# Substitutions in a minibinder against a 4'-phosphopantetheinyl transferase domain-containing protein

The target is a 4'-phosphopantetheinyl transferase domain-containing protein.

Target sequence: MLGNDIVDLGLAKTQSNWRRRNYLDKIFTAEEKLLITSSQKPDEMVWLLWSMKEAAYKIYNRKTGIRSFAPTSLRCIIHPDTNQTFGEVHIEGHTYFTKSDIYTHYLHTIATAEAVHLNCTHIAIYKAPDHLFDYKSTKPGCVSHHGQFLALVYELQS

Starting binder: SREERKKKVMERVFKRLQKEFNFDFEPSEEDKKFFEKMYDQFVEDDDDDDDDDDDDDELVSDLVFLMYDWFDAIIFDYYYRKNQ

Predicted structure:
């Protein structure tokens, strides 16, 4: 199973006021807030951590059937010395592994239940796709849409 | 009142999400209850601008952003199960 999340960084800047009082406390752990406030690019760190939580949660929800909004219980770890590319999300005793790509205009994170599967994915990202584009018929393992971006992730055949 | 503000805000949030995802089904009552719990957890009593429309615009935007991927997950699961 795959999870993914794409963030249109231009739209996110105008959509979300994460500096609003108590916003970070409702979403992030104390450790994650420290990562955000100590980062040279705190906006990017907010969306990186958020995208990790969302990508991992999509797997957790599909496997367990559990619906909960408790983002502080989705604990993110960014692996040191990976240029913020790799990380983990811990959810109720489960561990999910993430890979993130950060670009000027969007950020995309994938999640898998096993780290080796991060290299067994195909990612297709479309900017301003045609409304007639039938991406659902391609049977992606996960889909994410934000602003002008559509991100599809597929498991590669072995 | 808080309950009236919640109803108005959530109606605006659902309308924007339906437009963003271009879906034509009504979420289940269980799905709606889940999103109402998200509102209650995110909007505290000390956010007391019930009759101030300017604050509601920002709140609607924040909630649309926070609920976006949860709607995507619900839509994906709905259509995935239908094609089983």
């Amino acid at each position: 199973m795959l999870g993914n999340d794409i963030v249109d960084l231009g739209l996110a800047k105008t959509q979300s006021n994460w500096r609003r009082r108590n916003y970070l406390d409702k979403i992030f752990t104390a450790e994650e807030k420290l990562l955000i406030t100590s980062s040279q690019k705190p906006d990017e760190m907010v969306w990186l951590l958020w995208s990790m939580k969302e990508a991992a949660y999509k797997i957790y929800n599909r496997k367990t059937g559990i619906r909960s909004f408790a983002p502080t219980s989705l604990r993110c770890i960014i692996h040191p010395d990976t240029n913020q590319t790799f990380g983990e999300v811990h959810i109720e005793g489960h561990t999910y592994f993430t890979k993130s790509d950060i670009y000027t205009h969007y950020l995309h994170t994938i999640a898998t239940a096993e780290a080796v599967h991060l290299n067994c994915t195909h990612i297709a990202i479309y900017k301003a796709p045609d409304h007639l584009f039938d991406y659902k018929s391609t049977k992606p393992g996960c889909v994410s849409h934000h602003g002008q971006f559509l991100a599809l992730v597929y498991e590669l055949q072995s | 009142s808080r309950e009236e503000r919640k109803k108005k805000v959530m109606e605006r949030v659902f309308k924007r999400l339906q437009k963003e995802f271009n879906f034509d089904f009504e979420p289940s009552e269980e799905d709606k209850k889940f999103f109402e719990k998200m509102y209650d957890q995110f909007v505290e009593d000390d956010d007391d601008d019930d009759d101030d429309d300017d604050d509601d615009d920002e709140l609607v935007s924040d909630l649309v952003f926070l609920m976006y991927d949860w709607f995507d997950a619900i839509i994906f699961d709905y259509y995935y199960r239908k094609n089983q």

All structures and outcomes here are computed rather than measured.

## Round 1: Q41Y/D77N

The predicted outcome of Q41Y/D77N is improved engagement of the target. Y41 gives up a hydrogen bond to the backbone of target F69, but its ring lies against target K26, F69 and P71, and the residue hydrogen-bonds to K26. N77 hydrogen-bonds to target R62, which D77 only grazed. Either substitution may be responsible, and this variant becomes the template, the best design so far.

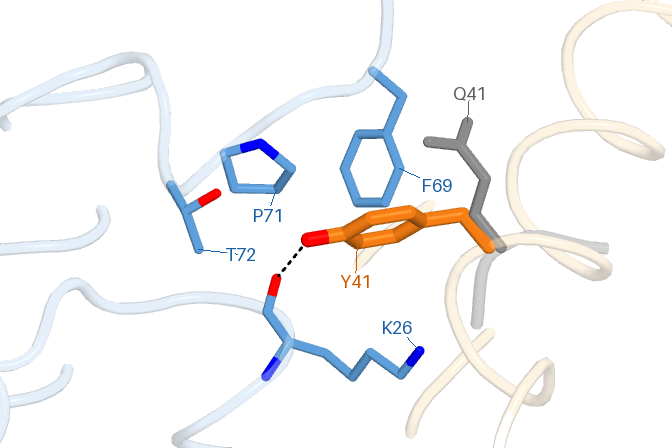
Q41Y beside target K26, F69 and P71, with the old side chain gray, the new one orange and target residues blue. Throughout, dashed lines are the polar contacts of just the one model drawn; a bond that most other predictions lack is treated as absent in the text.

## Round 2: Y41M/N77L

The expected effect of Y41M/N77L is weaker binding. M41 still meets target F69 but no longer packs against K26 or P71, and L77 touches target R62 without a hydrogen bond. The broad ring, the polar amide or both probably matter, and the template keeps them.

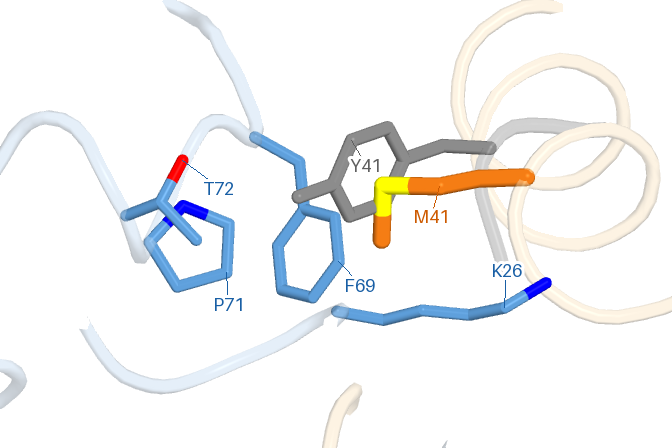
Y41M beside target K26, F69 and P71.

## Round 3: D55E/D72Q

Predicted affinity after D55E/D72Q stands above that of the template. Binder position 55 has no lasting contact in either form. Q72 keeps the hydrogen bond to the backbone of target H145 but loses a salt bridge to K58. Binder A73 now meets target Y57, so the helix may seat better, although the contacts offer no clear explanation. Both substitutions are retained.

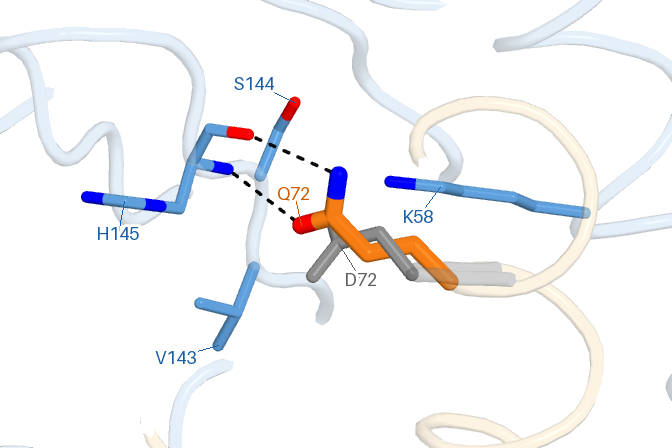
D72Q beside target K58 and H145.

## Round 4: F34S/Y79E

The F34S/Y79E variant loses predicted affinity and is dropped. Binder F34 rested against target R67 and S68, whereas the small serine scarcely reaches R67. E79 gains a salt bridge to target K136, apparently too little to offset the lost packing.

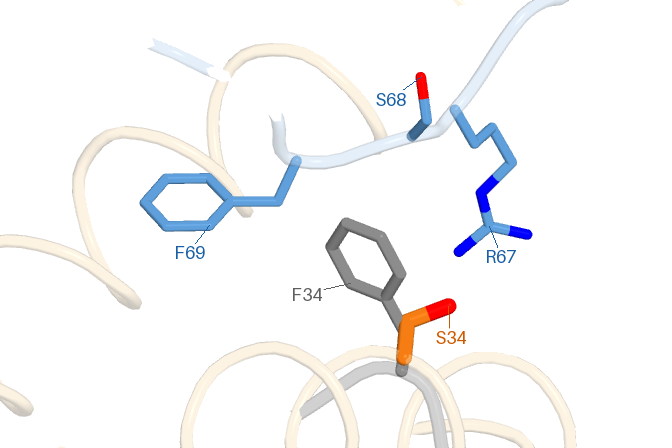
F34S beside target R67, S68 and F69.

## Round 5: F34A/Y80F

F34A/Y80F seems to diminish affinity in the model, so the template stands. A34 loses the ring's contacts, and F80 lacks the hydroxyl that presumably bonded to the backbone of target P140. As in round 4, binder W70 loses contacts with target S68 and L74, suggesting that F34 helps position it.

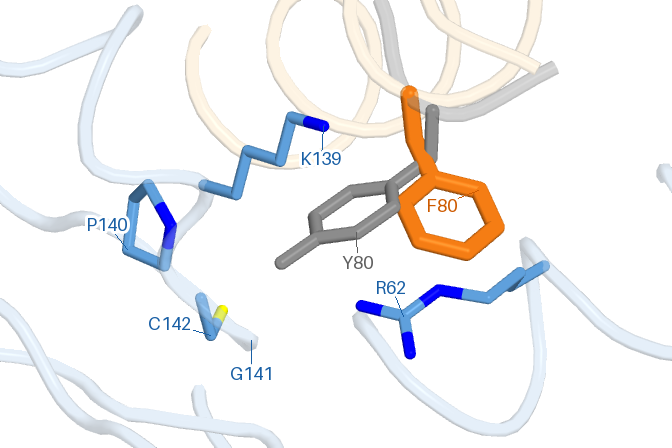
Y80F beside target R62, P140 and G141.

## Round 6: W70D/Y80M

The computed outcome of W70D/Y80M is essentially no change in engagement. Binder W70 lay against target W50, Y57, F69 and L74, yet neither D70 nor M80 holds a contact. The binder shifts, and new interactions such as its F21 against target H145 may compensate. The template is kept.

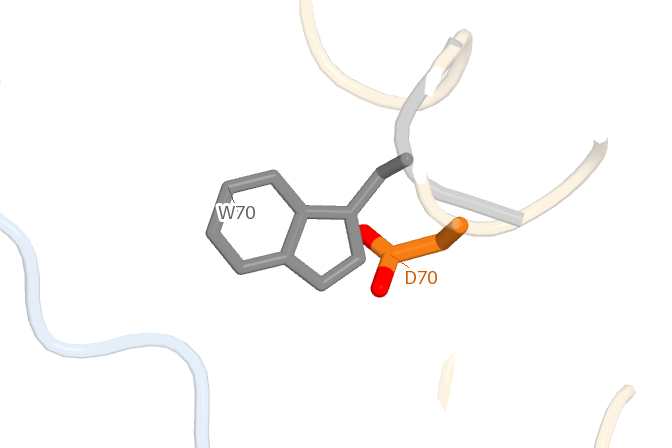
W70D, with the old binder overlaid on the new pose and no target residue near enough to draw.

## Round 7: D48E/Q72D

D48E/Q72D is expected to weaken binding and is not adopted. In the binder's loop, E48 loses the salt bridge from D48 to target R21. D72 only brushes target H145, where Q72 made a hydrogen bond. With round 3, this suggests a preference for the longer, neutral amide, though neither round isolates it.

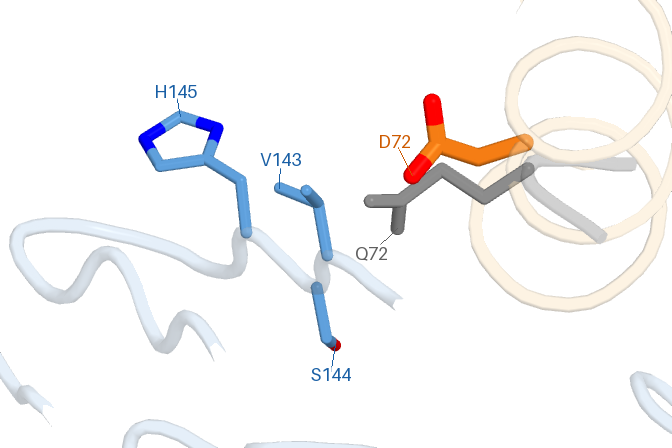
Q72D beside target V143, S144 and H145.

## Round 8: F65D/F76Q

Modelled affinity after F65D/F76Q stands far below that of the template, which remains in place. Binder F65 sat among target Q15, W47, W50 and H146, while D65 offers only a hydrogen bond to target S16. Q76 largely abandons target G141, C142 and V143. Removing two rings and placing a charge beside tryptophans probably explains the large loss.

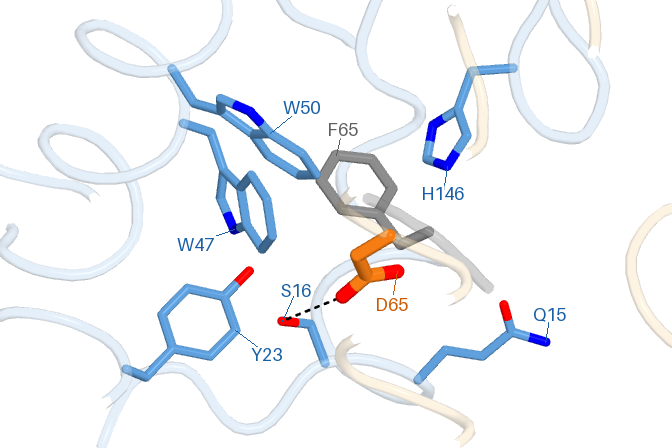
F65D beside target S16, W47, W50 and H146.

## Round 9: D45L/A73K

The D45L/A73K variant is predicted to lose affinity and is set aside. L45 forfeits a salt bridge to target K26 and a backbone hydrogen bond to N22. K73 hydrogen-bonds to target N61 but gives up alanine's fit against Y57 and K58, where a long side chain may lack room.

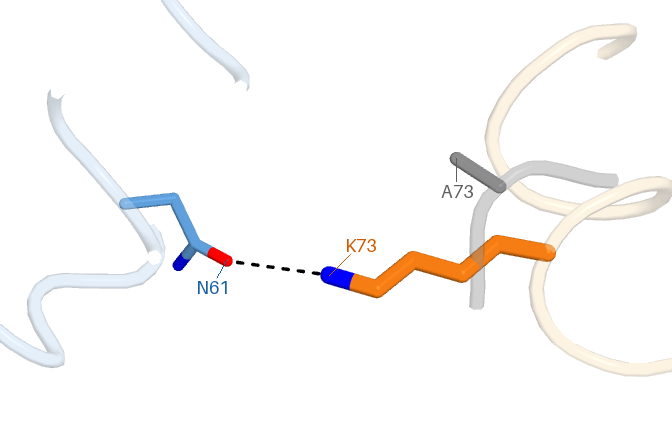
A73K beside target N61, with the old binder overlaid on the new pose.

## Round 10: D69H/I74F

D69H/I74F appears to enhance computed affinity. Binder D69 lay close to the acidic target residues D5 and E54. H69 instead hydrogen-bonds to D5 and packs against target W50 and H146, plausibly relieving charge repulsion. F74 keeps isoleucine's contact with target R67 and extends to Y57 and N61. Either could supply the gain, and both enter the template.

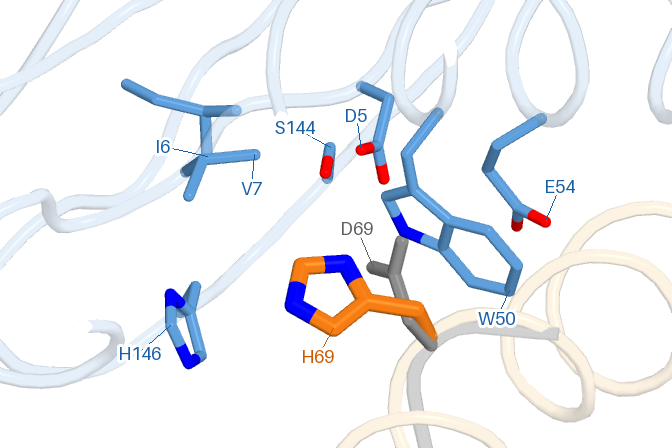
D69H beside target D5, W50, E54 and H146.

## Round 11: A73E/Y79N

The predicted outcome of A73E/Y79N is a loss of engagement. E73 forms a salt bridge with target R62 but leaves Y57, and N79 loses tyrosine's packing against target K136. Binder F76 also parts from target R62, G141 and C142, perhaps displaced by the glutamate. Neither substitution is kept.

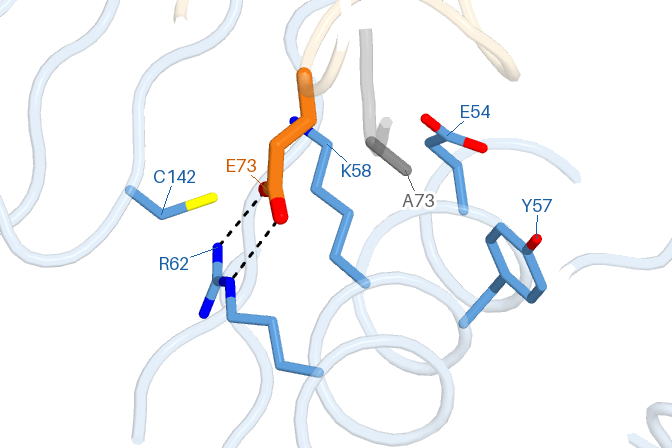
A73E beside target Y57, K58 and R62.

## Round 12: D45Q/E58Q

With D45Q/E58Q, binding is expected to be neither stronger nor weaker. Q45 loses the links to target N22 and K26, and Q58 rests against target N17 instead of R20. These two acids appear dispensable, which points toward A73K as the liability in round 9. The template is unchanged.

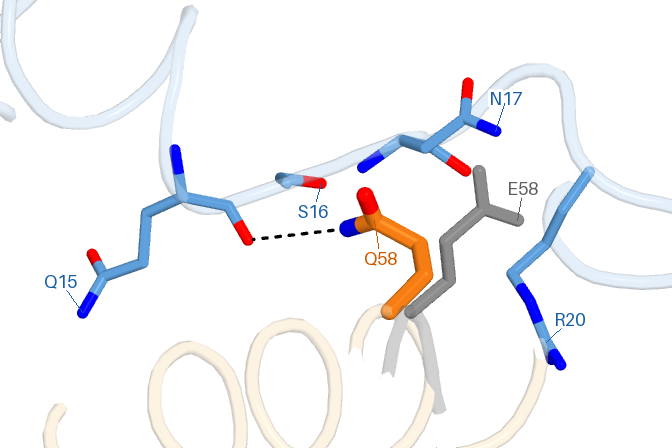
E58Q beside target N17 and R20.

## Round 13: L66F/F74Y

Computed affinity after L66F/F74Y falls below that of the template. F66 adds target Y23 to leucine's contacts with I27 and W50, and Y74 adds hydrogen bonds to target Y57 and the S68 backbone. However, binder F42 loses target Y23, so the extra bulk may disturb neighbouring packing. The variant is discarded.

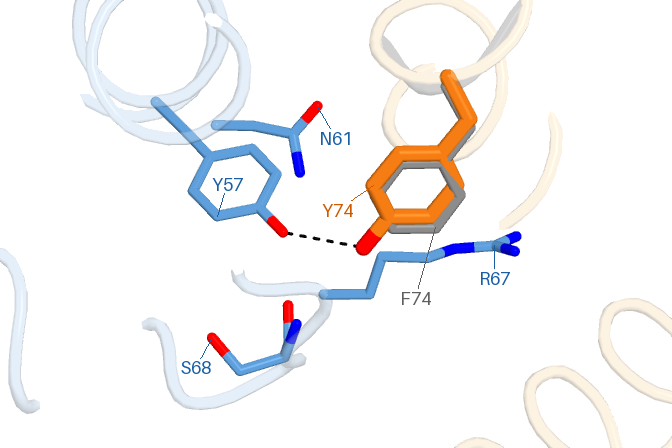
F74Y beside target Y57, N61, R67 and S68.

## Round 14: E44A/A73P

The E44A/A73P variant loses modelled affinity and is not carried forward. A44 trades a salt bridge with target K26 for a backbone hydrogen bond. P73 keeps target K58 but loses Y57, and binder F74 and F76 also shed contacts, consistent with proline distorting the helix.

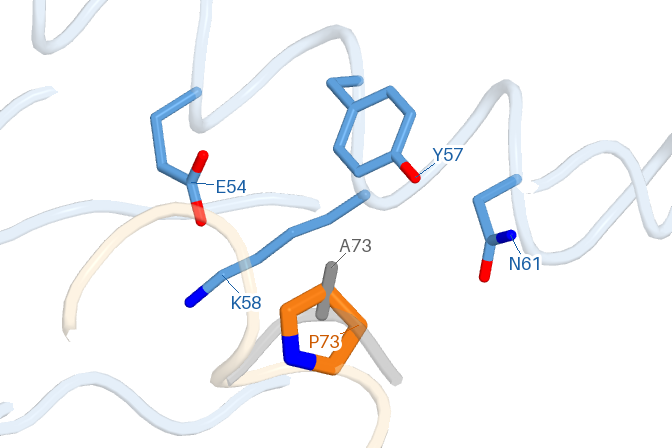
A73P beside target Y57 and K58.

## Round 15: E58S/F65L

E58S/F65L seems to leave predicted affinity intact. L65 retains target A12, Q15 and W47 but not V7, W50 or H146, while S58 hydrogen-bonds to target R20 where glutamate packed. A smaller hydrophobic side chain apparently suffices at 65, possibly helped by the serine. The template stays.

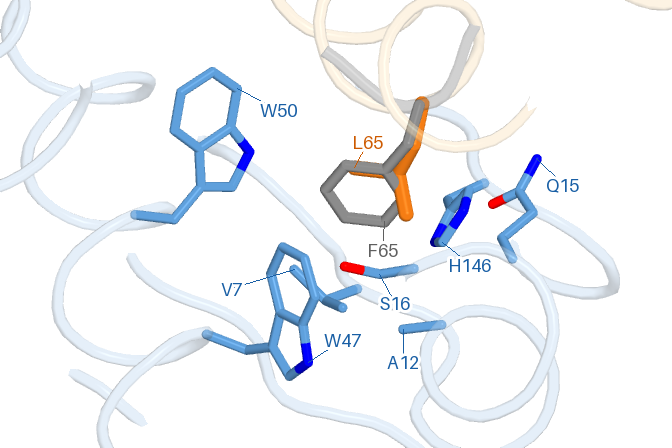
F65L beside target A12, Q15, W47 and W50.

## The final design and what the predictions favor

The best design is the round 10 template, Q41Y/D55E/D69H/D72Q/I74F/D77N. It is predicted to bind far better than the start, with a confidently modelled interface.

Final binder: SREERKKKVMERVFKRLQKEFNFDFEPSEEDKKFFEKMYDYFVEDDDDDDDDDDEDDELVSDLVFLMYHWFQAFIFNYYYRKNQ

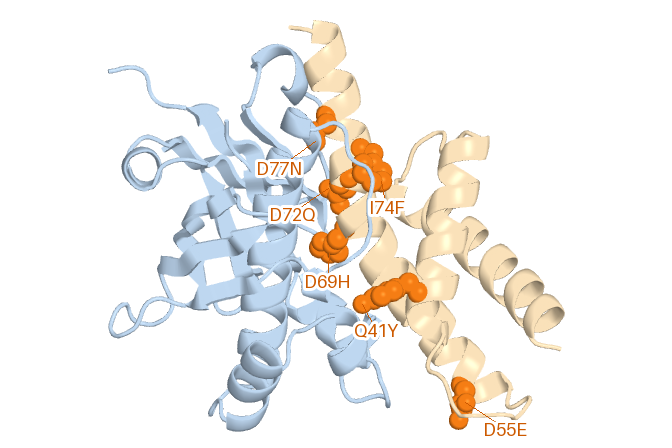
The final complex, with the target pale blue, the binder pale orange and side chains that differ from the start as orange spheres.

Because substitutions come in pairs, preferences at single positions are inferences. On the binder's second helix, the predictions favor aromatic rings at 34 and 41, around target F69. On the third, they favor a hydrophobic residue at 65 against target W47, leucine at 66, and phenylalanines at 74 and 76. Among these belong histidine at 69 near the target's acids, a small alanine at 73, and neutral amides at 72 and 77 for target H145 and R62. Binder positions 45 and 58 tolerate some change, as does W70 despite its extensive contacts, though with a shifted pose.

The predictions disfavor aspartate at binder positions 65, 69 and 72, small residues at 34, and long charged residues or proline at 73. Added bulk or a new salt bridge is no assurance of improvement when existing packing is lost.